# Side-chain replacements in a minibinder against MabA

The starting design is a 67-residue minibinder that lays its first strand alongside a strand of its target, the 3-oxoacyl-[acyl-carrier-protein] reductase MabA from Actinomycetes. All structures and binding outcomes described here are computed, and none comes from an assay.

Target sequence: MMRAAIPHMYGQGFGRIINISSVHGLRASAFKSAYVAAKHGLEGLSKVAALEGGPHGVTSNCINPAYVRTPLVEKQIEDQAAIHGIDPDEVVEKIMLTESAVKRLVESDEVASLATWLASEHAGMVTGAAYTIDGGWTAS

Starting design: QLLEKYGDVPVLVNVYDGYFDEDSAKVIAKQILSTPEYADYEAYYEKEIDEDGEEIIYLPIPKKRHN

Computed backbone of the complex, before any changes:
């Protein structure tokens, strides 16, 4: 558990806890109850860690992507395209990203860029927050 | 036990499985380690099972050991 790392961060007076959550830490979709519950729970844990860590120079934040391009997501796109008899691009735009204004997958280096800034010495006042990289999915 | 294994871990990335995979987590580590602030650090990839049976992937970034 992250609780094992926190005492060392407190001893050093510095820590950066970066939680990879999801749009589903902030919103729900039907038929994803376990995933939604886990990601909402992670949002709560991050906030508690932020409040407890603040006096010790330790921050805790979530990054909340929509679908990130991974082999698992690409297989999901292929499977949906076959089931519906449509192009993979239509699966992304019309089935998976119906709530997004930006109709493309998130790339892992986009998530990494935000995580890198959150890890920097300049991010010390950023704590207890959720940072979406979701093409506007959670704007509404 | 993670703490006993690595000592000081100034950056900890928590990754749940599923839609954000191990390779994506490694991209995070690579970018963090490319900065001057973390040039003397290294990243590990660890799995734990929490009390609810959920698999949690941790990416601790401790300081390099000197040789």

Target residues are always labelled as such; all others belong to the binder. In the first strand, P10, L12 and N14 form backbone hydrogen bonds with target R16, I18 and I20. The following loop places Y16 on target L42, Y19 on target Y35, and F20 among target I20, V68 and V111. The second helix rests against the target helix spanning S108 to A119, with E37 and Y38 near that helix's end.

Each round modifies the best design so far, called the reference, and is compared with it. Replacements carry forward only when a variant becomes the reference.

## Round 1

L3->I + L12->Y is predicted to leave the stability of the complex about the same. In the first helix, I3 adds target A4 and A5 to the existing contact with target H8. Y12 keeps the strand pairing but trades target M2 for target M1 and A5, hydrogen bonding to the backbone of target M1. The wider reach brings no evident benefit.

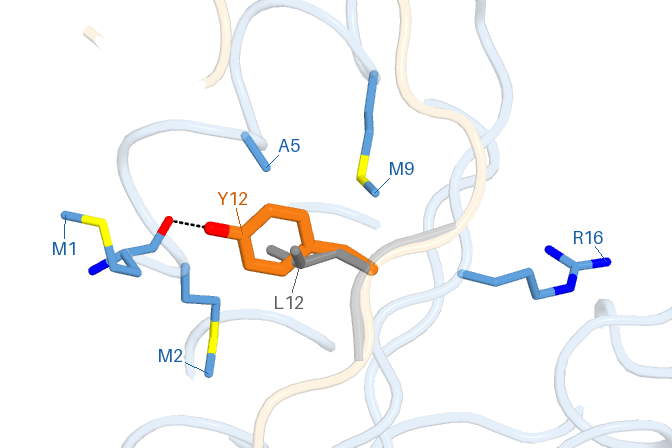
L12->Y, with the old side chain in gray, the new one in orange, and target M1, M2, A5 and R16 in blue. These views use one predicted model apiece and draw its polar contacts as dashes; the text follows the consensus of the predictions, so the two can differ.

## Round 2

V11->E + N14->S has little effect on predicted stability. E11 lies against target R16 instead of target A119, and the shorter S14 gives up its contacts with target N19. The backbone bonds from position 14 survive, suggesting that they matter more than its side chain.

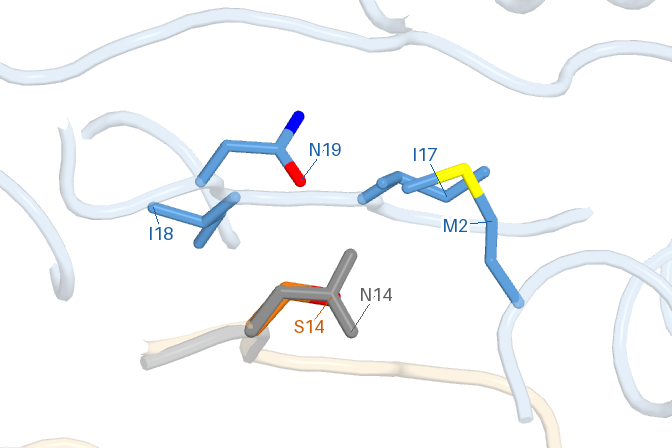
N14->S beside target I17, I18 and N19.

## Round 3

F20->I + Y38->V is predicted to destabilize the complex greatly. In the reference, F20 occupies a hydrophobic patch, while Y38 touches target A119 and hydrogen bonds to its backbone. The variant cannot be placed reliably, so its contacts are unknown. Smaller, beta-branched side chains may fill these sites poorly, but either replacement could be responsible.

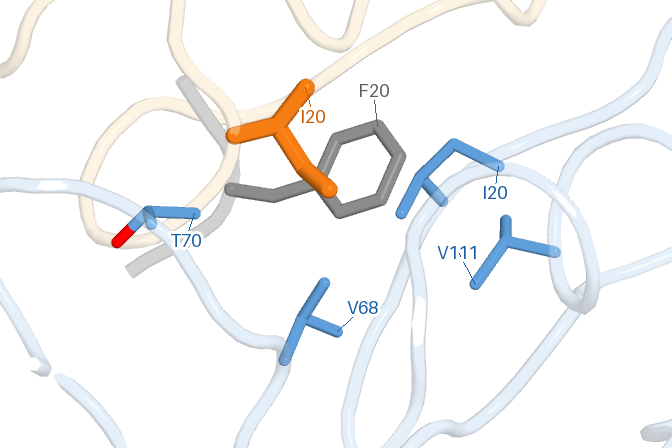
F20->I with target I20, V68, T70 and V111.

## Round 4

With F20->L + E37->L, predicted stability is essentially unchanged. L20 retains target I20 and V68 but misses target V111. L37 removes a negative charge near target E121, along with a hydrogen bond to that residue's backbone. An aromatic ring at position 20 thus appears dispensable, at least in this pairing.

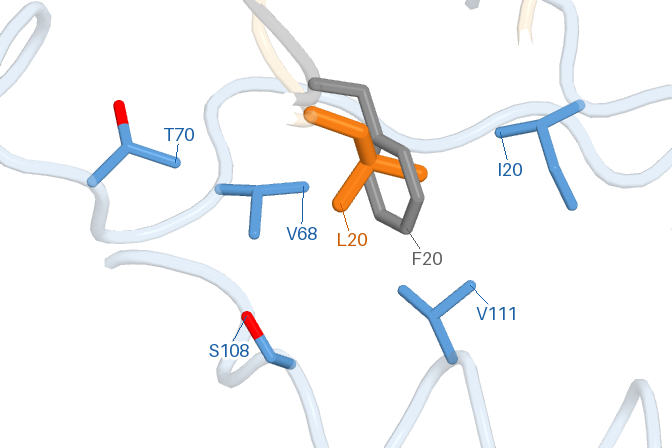
F20->L among target I20, V68 and V111.

## Round 5

G18->N + I32->L is predicted neither to stabilize nor to destabilize the complex appreciably. Loop position 18 only grazes target L72 in either form. In the second helix, L32 keeps target T116 and loses target A119, while Y19 gains a backbone hydrogen bond to target T70. These small changes may offset each other.

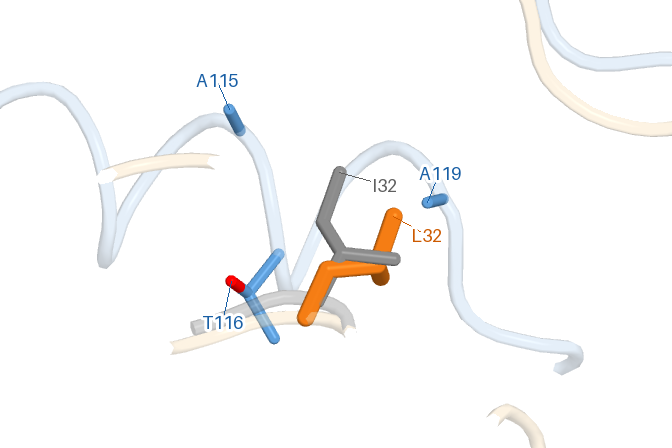
I32->L facing target A115, T116 and A119.

## Round 6

L3->G + Y19->F leaves the modelled complex about as stable as before. Glycine gives up most of the contact with target H8, and F19 stays on target Y35 while adding target L72. Neither the leucine side chain nor the tyrosine hydroxyl seems essential in this background.

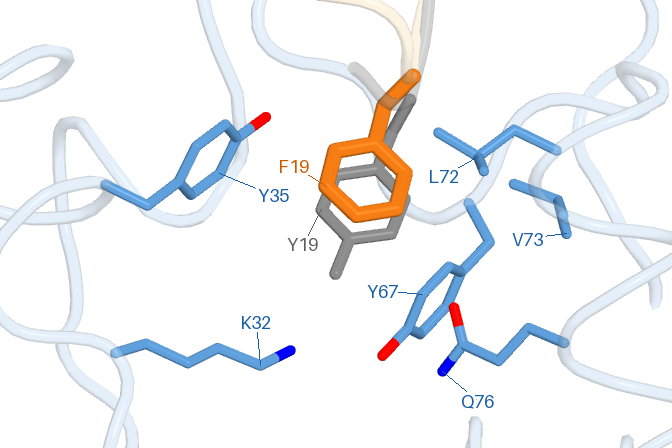
Y19->F near target Y35, Y67, L72 and Q76.

## Round 7

V9->A + P10->D is predicted to stabilize the complex, and this variant becomes the reference. Position 9 makes only glancing contact before and after. At the start of the first strand, D10 preserves proline's packing against target F14 and its backbone bond to target R16, and adds hydrogen bonds to target H8 and Q12. Nearby, D8 shifts from target Q12 to target H8, and Y6 meets target M1.

A carboxylate can accept hydrogen bonds that a proline ring cannot, which plausibly explains the gain, although a contribution from A9 cannot be excluded.

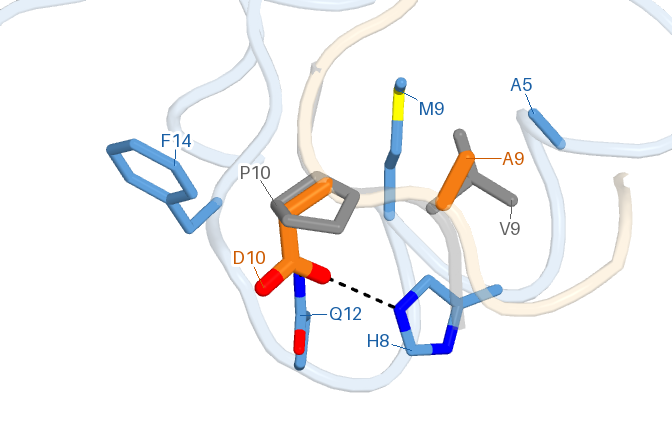
V9->A + P10->D beside target H8, M9, Q12 and F14.

## Round 8

D10->Y + D21->E is predicted to destabilize the complex severely. Y10 keeps target Q12 and F14 but loses the hydrogen bond to target H8. In the loop, E21 extends beyond target T70 to target P71 and L72, bonding to the latter's backbone. The bulky ring may suit the polar site less well than aspartate, though the longer E21 could also carry a cost.

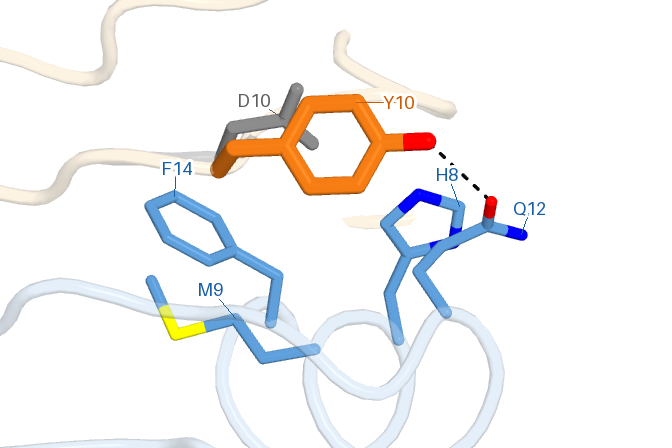
D10->Y with target H8, Q12 and F14.

## Round 9

A large destabilization is predicted for D8->T + V11->Y. T8 retains the backbone hydrogen bond to target H8 but no longer packs against it. Y11 adds target F14 to valine's contacts with target R16 and A119. Farther away, Q31 and E37 lose their bonds to the backbone of target S113 and E121, respectively. One possibility is that the larger ring pushes the binder away from the target helix.

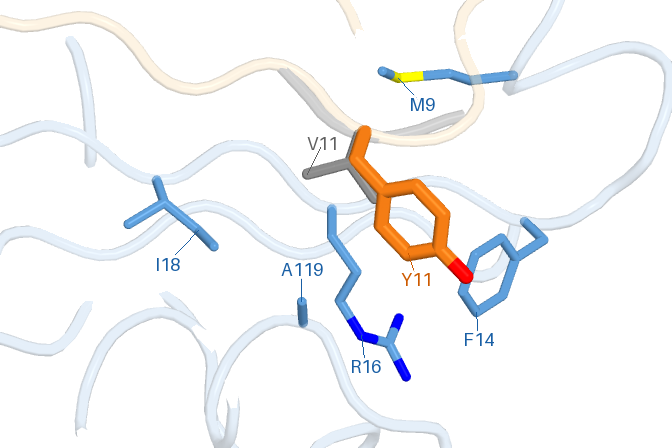
V11->Y among target F14, R16 and A119.

## Round 10

Y16->H + D17->N is predicted to stabilize the complex, and both replacements join A9 and D10 in the new reference. H16 keeps tyrosine's backbone bonds to target I20 and K39 and its contact with target L42, and now also packs against target K39. N17 exchanges a hydrogen bond with target Y35 for one with the backbone of target S21. Y19 gains packing against target Y67 and a hydrogen bond to target Q76.

Unlike aspartate, asparagine has a side chain that can donate hydrogen bonds, which may help reseat the loop. This round does not separate the two replacements.

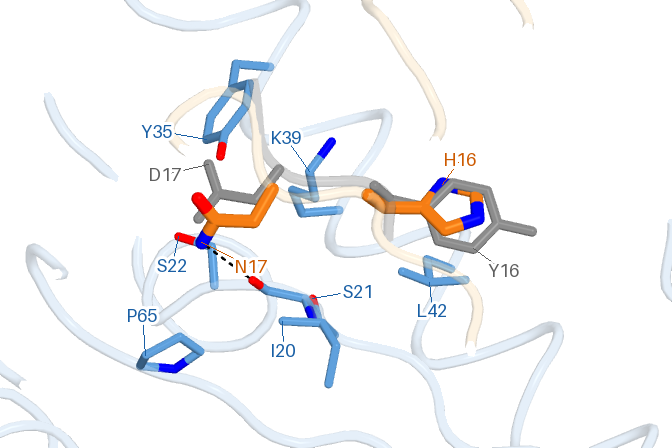
Y16->H + D17->N near target I20, S21, Y35, K39 and L42.

## Round 11

G7->R + N17->D is predicted to destabilize the complex. Position 7 remains at the fringe of the interface. D17 returns to target Y35 and touches target K39, abandoning target S21, while H16 and Y19 lose the contacts they have just gained. This reversal supports a role for N17, although losing a flexible glycine may also matter.

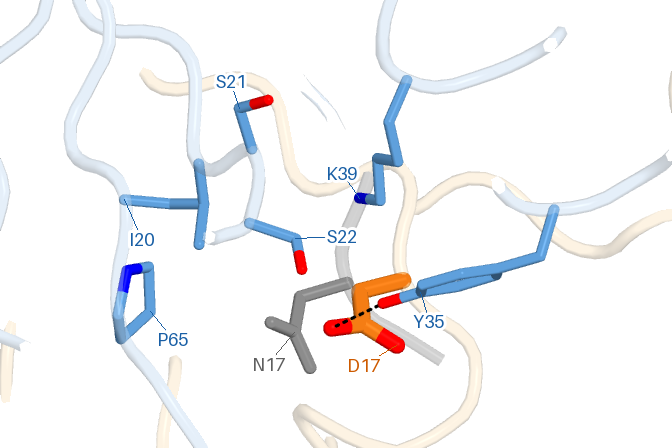
N17->D with target S21, Y35 and K39.

## Round 12

Predicted stability holds steady with L2->V + E46->D. Both original residues merely brush target M1, and neither shorter substitute makes a lasting contact, as expected for peripheral positions. E54 gains a salt bridge with target K39 without an evident net benefit.

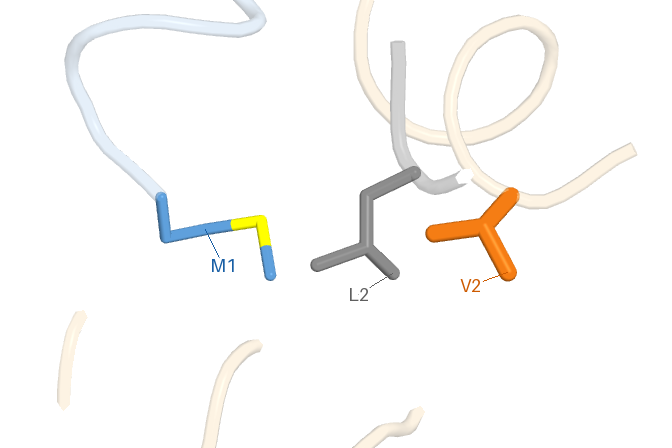
L2->V beside target M1.

## Round 13

N17->T + E37->T is predicted to destabilize the complex strongly. T17 loses the bond to target S21, and neighbouring H16 loses its backbone pairing with target I20. T37 gives up packing against target S120 and the backbone bond to target E121. Since L37 loses the same contacts without penalty in round 4, disruption around position 17 is the likelier cause.

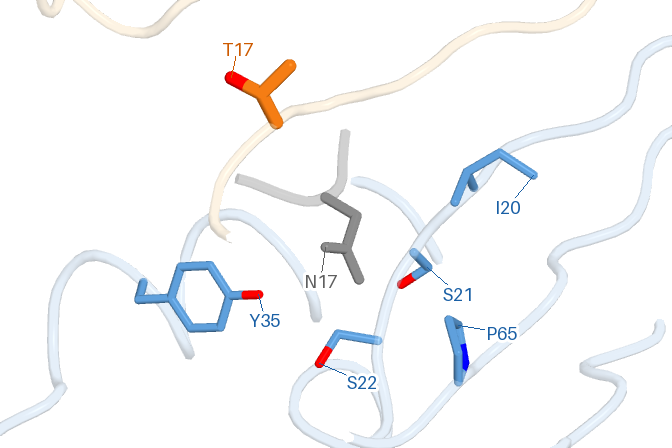
N17->T near target I20, S21 and Y35.

## Round 14

The prediction for L3->M + H16->I is a destabilized complex. M3 touches target A4 just as leucine does. I16 retains target L42 but loses packing against target K39 and backbone pairing with target I20, and N17 releases target S21. Position 3 has tolerated other changes, so a poor fit of isoleucine in the loop seems more probable.

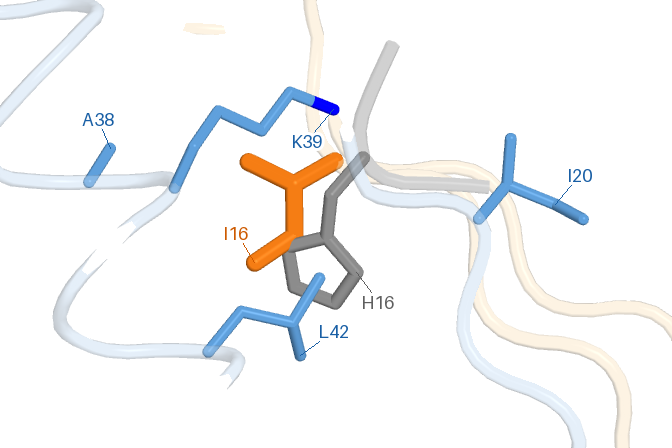
H16->I facing target I20, K39 and L42.

## Round 15

H16->Q + Y58->G is predicted to destabilize the complex. Q16 keeps only the backbone bond to target K39, and N17 and Y19 lose their hydrogen bonds to target S21 and Q76. In the third strand, G58 removes a ring that rests on target M1. Flexible glutamine may brace the loop less well than histidine, but either loss of packing could contribute.

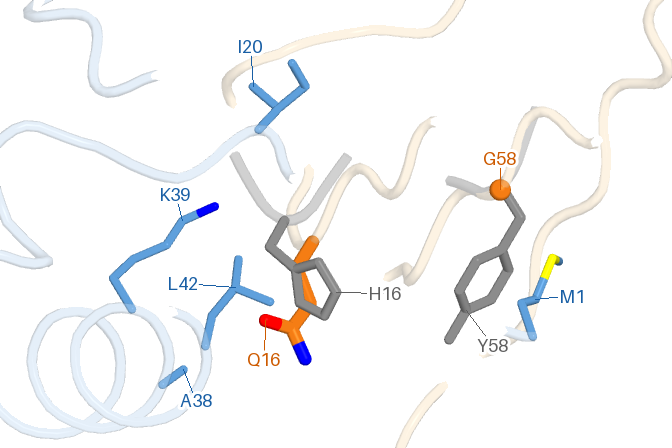
H16->Q + Y58->G with target M1, I20, K39 and L42.

## Round 16

For D10->G + N17->D, the predicted destabilization is large. G10 preserves backbone pairing with target R16 but has no side chain for target H8, Q12 or F14. D17 again trades target S21 for target Y35, this time forming a salt bridge with target K39, while H16 unpairs from target I20. The new charge pair apparently cannot make up for losses at both ends of the strand.

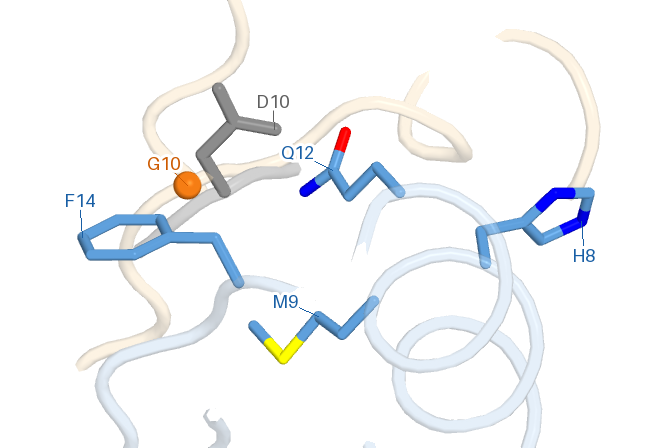
D10->G beside target H8, Q12 and F14.

## Round 17

D21->S + E46->L is predicted to destabilize the complex. D21 only skims target P71, whereas S21 settles against target T70; L46 has no persistent target contact. Elsewhere in the loop, H16 stops packing against target K39, N17 loses target S21, and Y19 loses target Y67. The cost may therefore be indirect, arising from an altered loop shape.

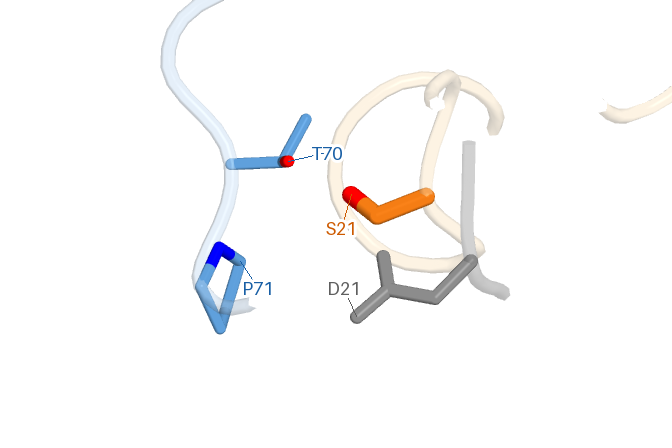
D21->S near target T70 and P71.

## Round 18

Destabilization is predicted for D21->E + E54->D. E21 reaches target T70 and L72 and bonds to the latter's backbone, but Y19 loses its hydrogen bond to target Q76. In the third strand, the shorter D54 no longer reaches target Y35. Either loss might outweigh the added contacts.

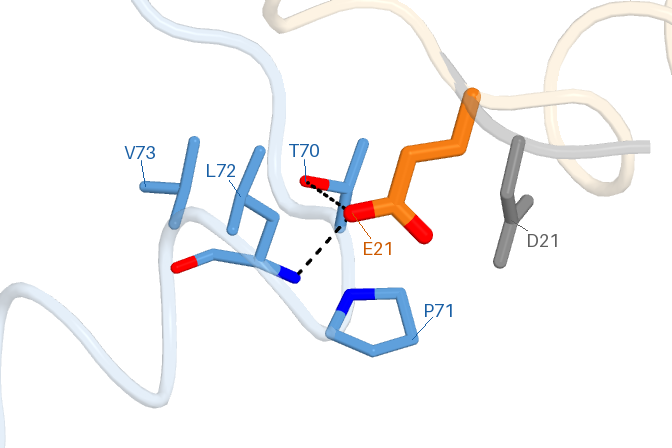
D21->E alongside target T70, P71 and L72.

## Round 19

L2->V + D21->L is predicted to destabilize the complex. V2 again makes no lasting contact. L21 lies against target T70 and P71, while Y19 loses target Y67 and Q76. Because V2 is tolerated in round 12, L21 is the more likely cause, perhaps by drawing the loop out of position.

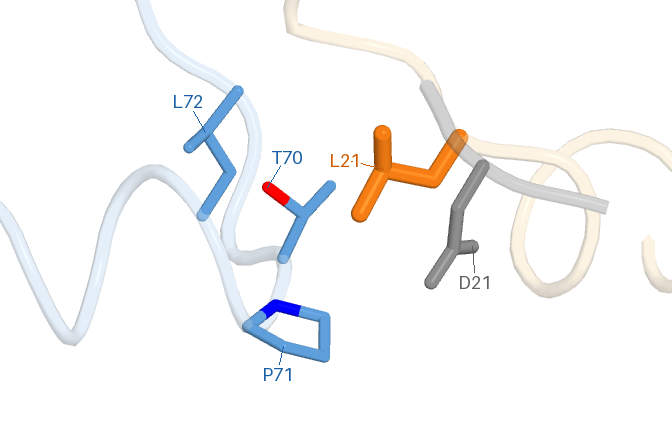
D21->L with target T70, P71 and L72.

## Final design

The best design is the reference from round 10, carrying V9->A + P10->D + Y16->H + D17->N. It is predicted to form a far more stable complex than the starting design, and its interface is modelled with confidence.

Final sequence: QLLEKYGDADVLVNVHNGYFDEDSAKVIAKQILSTPEYADYEAYYEKEIDEDGEEIIYLPIPKKRHN

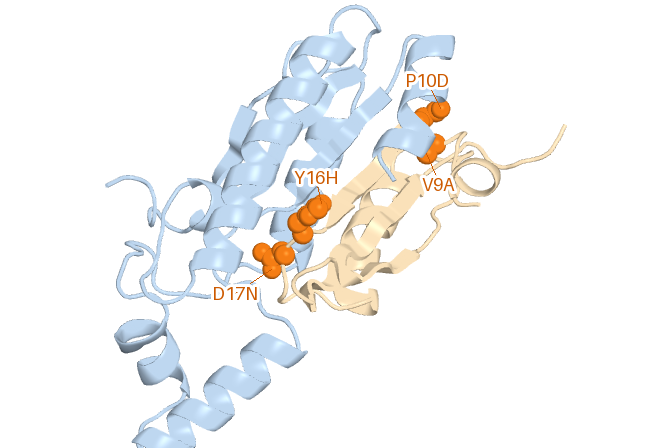
The whole final complex, with the target in pale blue, the binder in pale orange, and side chains that differ from the start as orange spheres.

## What the predictions favor

The modelled interface rests on backbone pairing from binder positions 10, 12, 14 and 16 to target R16, I18 and I20. Hydrophobic V13, V15, F20 and I28 surround target I20, while V27, Q31, I32 and Y38 follow the target helix. Leucine is tolerated at positions 20 and 32, but isoleucine at 20 together with valine at 38 is strongly disfavored, as is tyrosine at 11 with threonine at 8.

At the ends of the paired strand, the predictions favor specific polar side chains. At one end this is aspartate at 10, accompanied by alanine at 9, bonding to target H8 and Q12. At the other it is histidine at 16, against target K39 and L42, with asparagine at 17 bonding to the backbone of target S21. Aspartate is also preferred at 21 despite its sparse contact, since every variant replacing it gains local packing yet fares worse. All replacements come in pairs, so these single-position preferences are inferences.

Positions 2 and 3 appear to offer little leverage. The changes to avoid are those that pull D10 from target H8, N17 from target S21 or Y19 from target Q76, even when they offer extra packing or a salt bridge in return.